# Fitting a helical minibinder to a zinc-binding protein

How does a small protein grip a surface that mixes oily side chains, lysines and exposed backbone? Burying nonpolar surface pays, but a polar group stripped of water needs a new partner. That is the problem posed by this site on a zinc-binding protein from an Actinomycetes bacterium.

Target sequence: MIGVMPCSGACNVGQMSTKAVVESIRRRPGEIGFVCALGLPLQIPGIVKKAHENYTHHIAVNGCSVACATKALQSVGIEPEASLLVTEAICYEKNGDLTDETRLPELVDRVLAEVDAVATRRS

Starting binder, 63 residues: MSDEEEEEFFEDVEERRVDAIMRGDAEEQLRLFRRGIRTARENGLPERHVRFFQGIRDEVAAQ

Predicted starting complex, target first:
């Protein structure tokens, strides 16, 4: 199973990262798990253990160049197989519109492409 | 708070955060993090946990 971690941020691109992970899980049932965006950055022991034990590979979906999801994974000794930046992946700027779903389908496609690439390398 | 209770707390807040995001419900996100801050303080969690939730609350409130 592949663990996919979104950004915990409350801006448009941060929330789109969460939406994209949820939709990716729905489209690949049984293949993708959600890595906790609240507990992992704070290194909550049980959540760190699950991040190591439940997944063979990890993908970070960051809202912006701060790369919070990538840094959180690295902080607990996990190197993500791929690190996406929403602002870069769909050429979109950070703003405060929490309902902004512009280009969400494009973002989901990018996440699924990385998932499928990892799955192909495992098979 | 035990390690098991702490894990459940963070997973519950995350599950509710995701649900609120999928519904486009910014008011629920605000209520969630305000409650999370209160719970963290009442249970004596480290200040870095409180500050982490405060940062997210402030981002939501600024919208």
């Amino acid at each position: 199973m592949i663990g996919v971690m979104p950004c915990s941020g409350a801006c448009n691109v941060g929330q789109m990262s969460t939406k994209a992970v949820v939709e990716s899980i729905r489209r690949r049932p049984g293949e993708i798990g959600f890595v906790c965006a609240l507990g992992l950055p704070l290194q909550i022991p049980g959540i760190v253990k699950k991040a190591h034990e439940n997944y063979t590979h990890h993908i970070a979906v960051n809202g912006c160049s701060v790369a919070c999801a990538t840094k959180a994974l690295q902080s607990v000794g996990i190197e993500p197989e791929a690190s996406l930046l929403v602002t870069e992946a769909i050429c979109y700027e950070k703003n405060g519109d929490l309902t902004d779903e512009t280009r969400l389908p494009e973002l989901v496609d990018r996440v699924l492409a990385e998932v499928d690439a990892v799955a192909t390398r495992r098979s | 708070m035990s390690d098991e209770e702490e894990e459940e707390f963070f997973e519950d807040v995350e599950e509710r955060r995701v649900d609120a995001i999928m519904r486009g419900d910014a008011e629920e996100q605000l209520r969630l993090f305000r409650r999370g801050i209160r719970t963290a303080r009442e249970n004596g969690l480290p200040e870095r946990h409180v500050r982490f939730f405060q940062g997210i609350r402030d981002e939501v409130a600024a919208q």

The structures here are computed, so every effect on binding is a prediction rather than a measurement. Each round mutates the working design, the best binder so far, and is compared with it.

## Round 1

Would the binder bind better or worse after F52I+I56V? Worse, the prediction says, so the starting design stays. In helix 3, Phe52 rests against target Leu38, Pro41 and Leu42, whereas isoleucine reaches only Leu42. Position 56 hardly meets the target either way. The lost ring is a plausible cause, though the mutations are not separated.

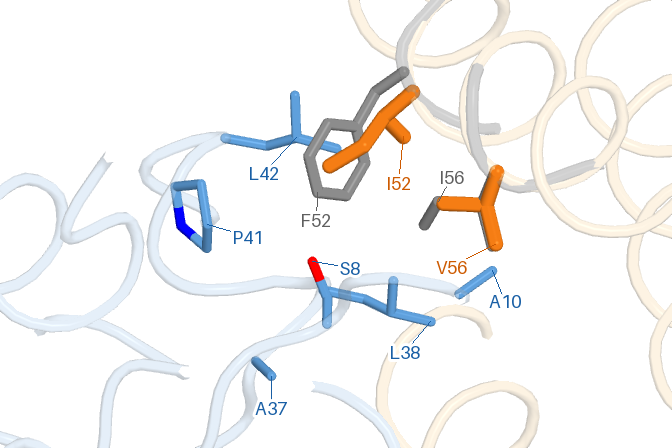
F52I+I56V near target Leu38, Pro41 and Leu42, with old side chains gray, new ones orange and target residues blue. Each close-up shows one of several predicted models, with close polar atoms joined by dashes; the description keeps to bonds found in a majority of the models.

## Round 2

What happens to binding with E14F? It likely stays put, and we keep Glu14. On helix 1, either side chain lies against target Phe34, Cys36, Ala37 and Leu38, but the ring gives up a hydrogen bond to the Ala37 backbone. Nonpolar burial may offset that loss.

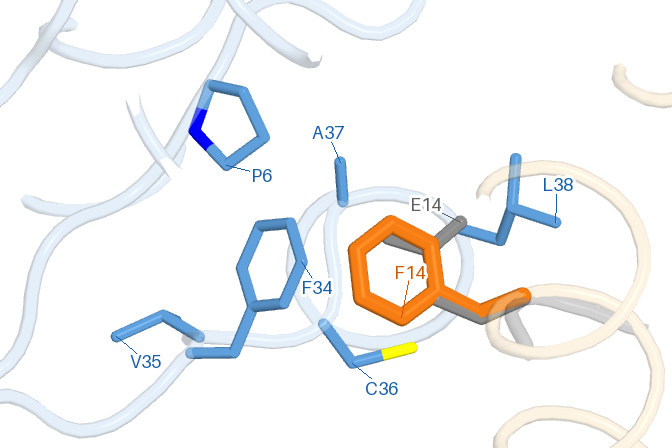
E14F beside target Phe34, Cys36, Ala37 and Leu38.

## Round 3

Does binding go down after V13F+E14M+M22S? Yes, it is predicted to fall, and we keep none of these helix 1 mutations. Phe13 still meets target Leu38, while Met14 loses the bond to Ala37. Ser22 lets go of target Lys19 and Val22, which methionine covered. That shortening is a suspect, but is not tested alone.

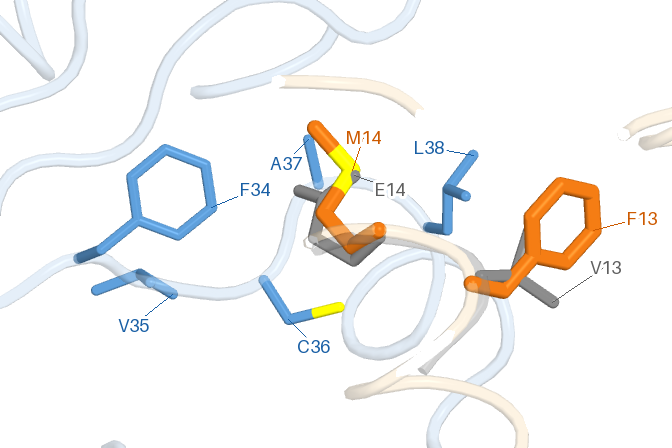
E14M and V13F near target Phe34, Ala37 and Leu38.

## Round 4

Is E6Y likely to hurt the interaction? Yes, in the model it does, so Glu6 remains. Early in helix 1, glutamate leans on target Ile44, which tyrosine only grazes. The rigid ring perhaps cannot settle where a flexible chain can.

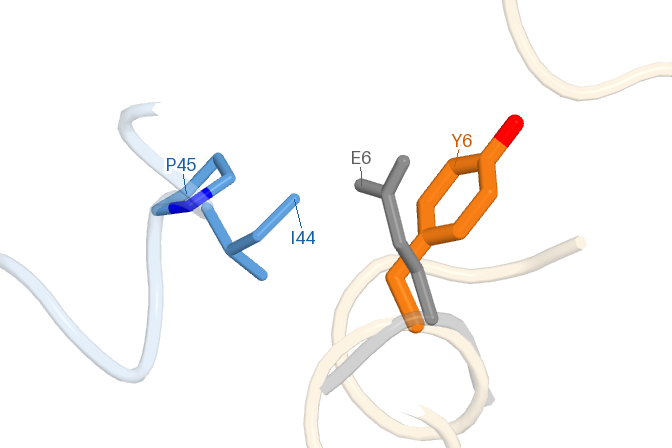
E6Y next to target Ile44 and Pro45.

## Round 5

Does R17W make a better binder? No, it is predicted to be no different, and Arg17 stays. On helix 1, arginine hydrogen-bonds to target Thr18 and touches Leu38. Tryptophan trades that bond for contact with target Ser8, while binder Glu14 gains a bond to the Leu38 backbone. The exchange seems even.

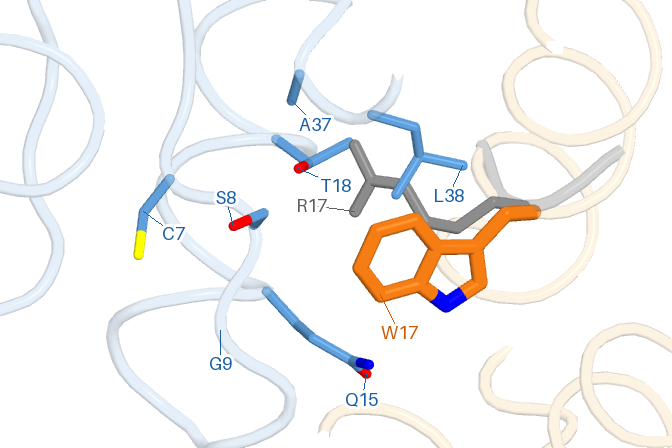
R17W among target Ser8, Thr18 and Leu38.

## Round 6

Would binding be better or worse after E14A+I21K? Worse, by the prediction, so both are dropped. Ala14 retains only target Leu38, losing Phe34, Cys36 and Ala37. Further along helix 1, Ile21 lies against target Gln15, Thr18 and Lys19. Lysine leaves Lys19 but hydrogen-bonds to Cys7, Gly9, Gln15 and Thr18. Those bonds apparently cannot repay the lost packing and the cost of drying a charge.

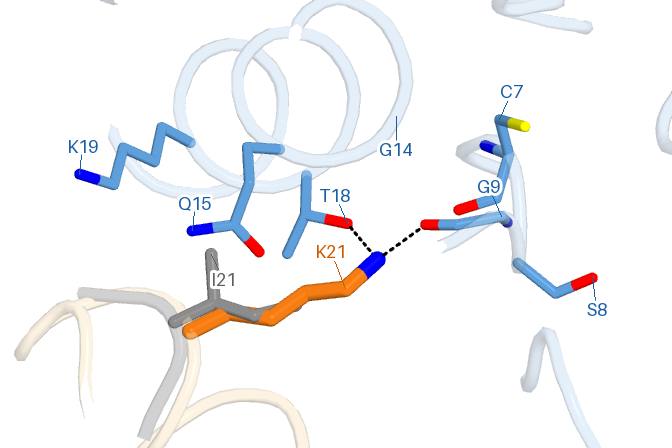
I21K near target Cys7, Gly9, Gln15, Thr18 and Lys19.

## Round 7

What happens to binding in the F10E variant? It likely goes down, and we keep Phe10. This helix 1 ring covers target Leu38, Gly39, Leu42 and Ile44, whereas glutamate meets only Ile44 and Ile47. Binder Val13 and Glu14 also stop packing against Leu38. A carboxylate is probably a poor partner for so oily a patch.

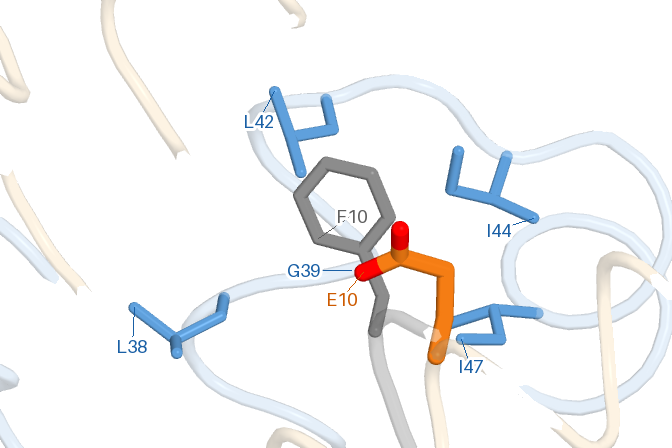
F10E facing target Leu38, Gly39, Leu42, Ile44 and Ile47.

## Round 8

After E6R, does binding go down? No, it is predicted to rise, and Arg6 enters the working design. Arginine leans on target Ile44 just as glutamate did, so the contacts do not explain the gain. Perhaps a positive charge eases repulsion within this acidic stretch of the binder.

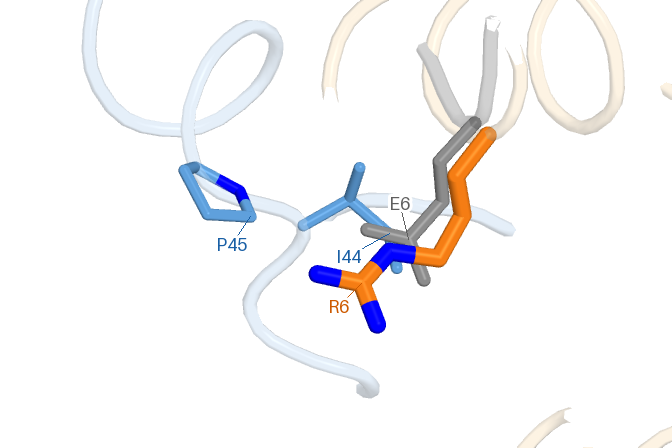
E6R next to target Ile44 and Pro45.

## Round 9

Is F33Q likely to hurt the interaction? Yes, the predicted loss is large, so Phe33 stays. From helix 2, its ring presses on target Leu38. Glutamine instead bonds to the backbone of target Ser8, and the whole binder shifts, with Arg6, Phe10 and Glu14 each giving up contact. The ring appears to help hold the binder in register.

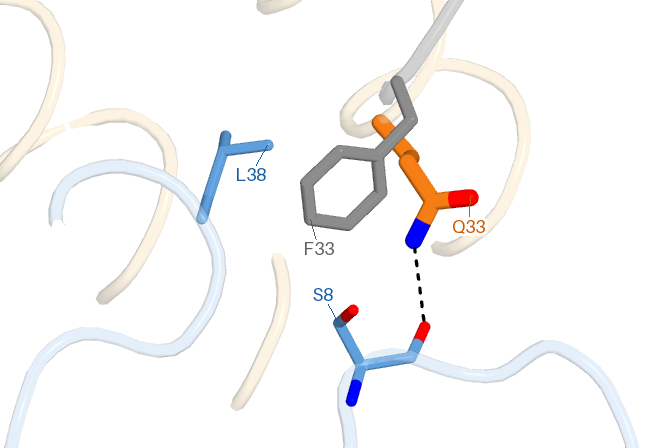
F33Q near target Ser8 and Leu38, with the old binder laid onto the new pose.

## Round 10

Does E7K+V18F+E59W make a better binder? No, a far worse one in the prediction, and we discard it. In helix 1, Lys7 replaces a salt bridge to target Lys50 with a like charge, while Phe18 adds contact with target Val22. In helix 3, Trp59 reaches target Cys11 but loses a bond to the Ala10 backbone. Binder Phe33 also leaves Leu38, and Phe52 leaves Pro41. Repulsion and crowding may both contribute.

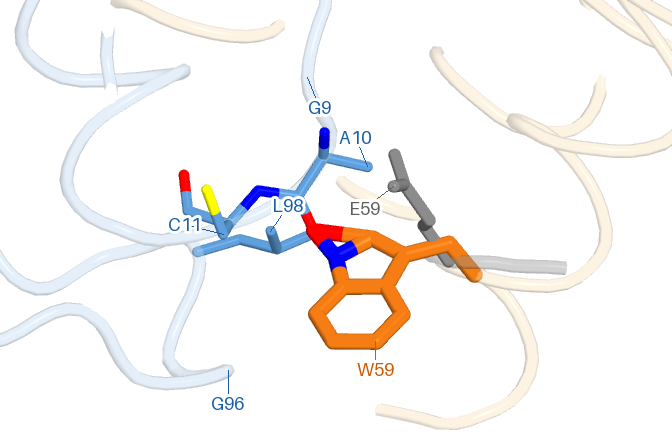
E59W near target Ala10, Cys11, Gly96 and Leu98.

## Round 11

Would binding be better or worse after E7I+E11Q+E59H? Neither, it is expected to be similar, and the working design stands. Binder Glu7 and Glu11 both surrender salt bridges to target Lys50, Gln11 only brushes Ile47, and His59 scarcely reaches Ala10. These polar links may be worth little, perhaps because water competes for them.

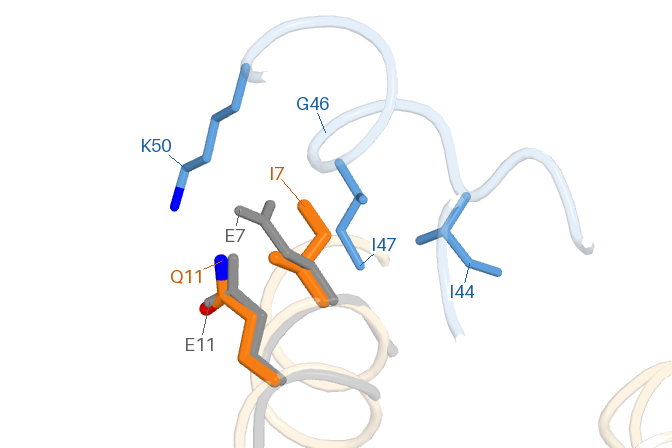
E7I and E11Q near target Gly46, Ile47 and Lys50.

## Round 12

What happens to binding with E7N+I56L? It likely goes down, so neither is kept. Asn7 swaps the salt bridge for a bond to the backbone of target Gly46, and Leu56 remains at the fringe of the interface. Since round 11 tolerates losing that bridge, a likelier clue is that binder Phe33 slips off target Leu38.

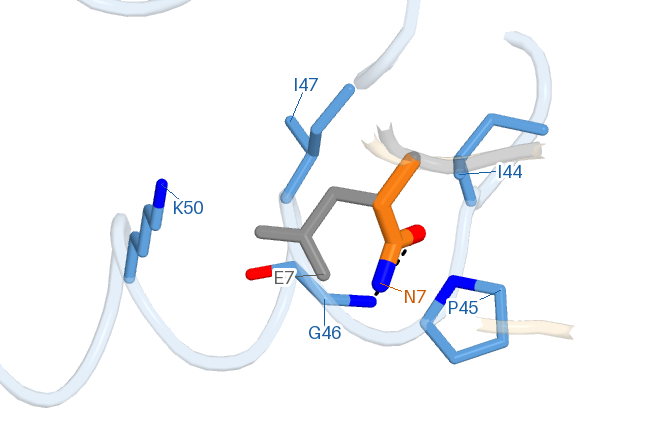
E7N near target Gly46, Ile47 and Lys50.

## Round 13

Does binding go down after V13F+V60L? No, the model has it going up, and both join the working design. Phe13 meets target Leu38 as valine did, and binder Phe10 now reaches Ile47. On helix 3, position 60 moves its contact from target Leu98 to Ala10. Larger nonpolar side chains may fill the interface better, but neither earns the credit alone.

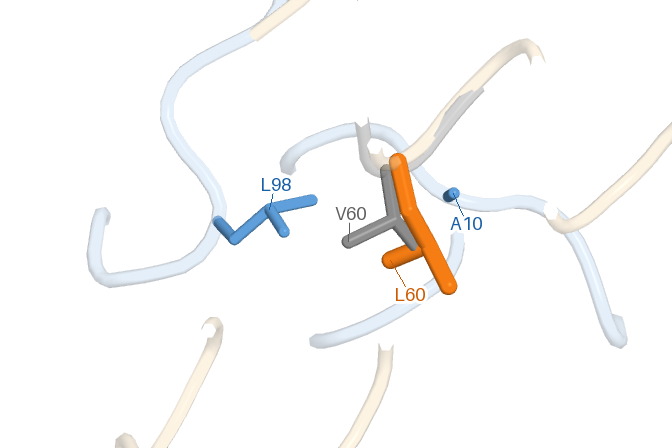
V60L near target Ala10 and Leu98.

## Round 14

Is E7N+R48I+F52N likely to hurt? Yes, it is predicted to, and we set it aside. Asn7 again trades target Lys50 for the Gly46 backbone, while position 48 in helix 3 barely reaches Leu42 before or after. Asn52 abandons target Leu38 and Pro41. The echo of round 1 suggests that this patch favors the ring, though the cause is not isolated.

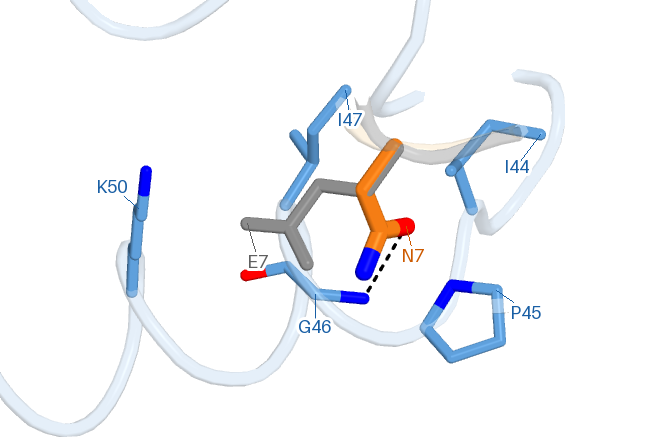
E7N beside target Gly46 and Lys50.

## Round 15

Does F13V+R17W+A40L make a better binder? Yes, according to the prediction, and it becomes the working design. Restored Val13 still touches target Leu38. Trp17 adds target Ser8, and binder Glu14 again gains its bond to the Leu38 backbone. Position 40, in helix 2, has no lasting target contact, so leucine might act through the binder's own fold. R17W alone is neutral in round 5, so the gain may depend on its company.

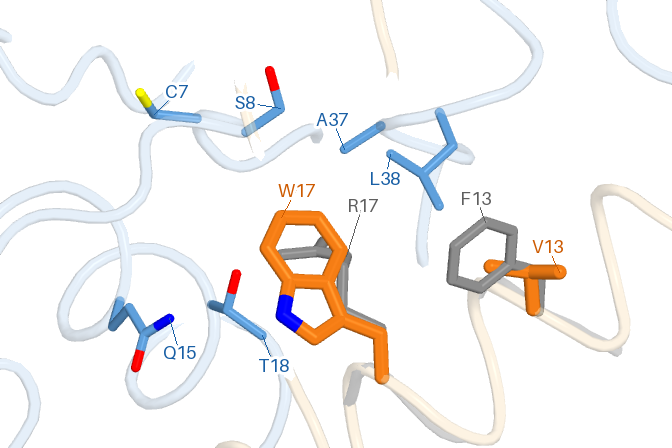
R17W and F13V near target Ser8, Thr18 and Leu38.

## Round 16

Would binding be better or worse after F10L+E59D? Worse, the model suggests, so both are dropped. Leu10 keeps target Leu38 and Gly39 but falls short of Leu42 and Ile44. The shorter Asp59 loses the bond to the backbone of target Ala10. Because round 11 tolerates that loss, the smaller side chain at position 10 is the likelier cause.

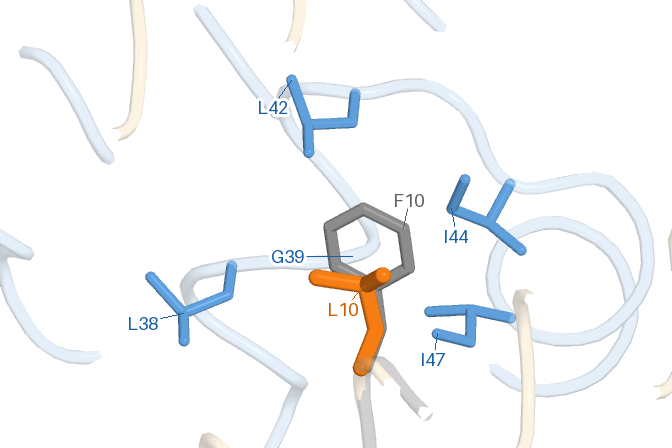
F10L facing target Leu38, Gly39, Leu42 and Ile44.

## What this target wants

The best design comes from round 15 and carries E6R+R17W+A40L+V60L. It is predicted to bind far better than the start, with a confidently modeled interface.

Final sequence: MSDEEREEFFEDVEERWVDAIMRGDAEEQLRLFRRGIRTLRENGLPERHVRFFQGIRDELAAQ

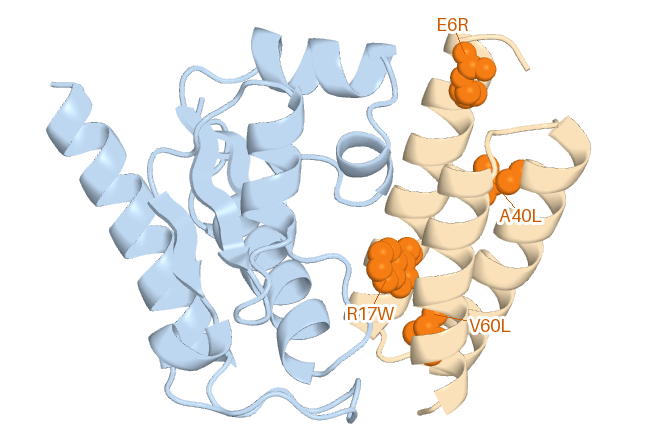
The final complex, with the target pale blue, the binder pale orange and side chains that differ from the start as orange spheres.

Above all, the predictions favor nonpolar cover around target Leu38, Pro41 and Leu42, supplied by binder Phe10, Phe33 and Phe52. Position 14 seems to need enough bulk to span target Phe34 through Leu38, from either glutamate or phenylalanine. Binder Val18, Ile21 and Met22 extend the packing along the target helix from Gln15 to Val22.

At the edges, arginine is favored at binder position 6, although it has no steady target contact in the final model. Trp17, Leu40 and Leu60 are supported only in combination, and the salt bridges to target Lys50 appear negotiable.

The predictions argue against shrinking the central phenylalanines or making them polar, and against expecting new hydrogen bonds to make up for lost packing.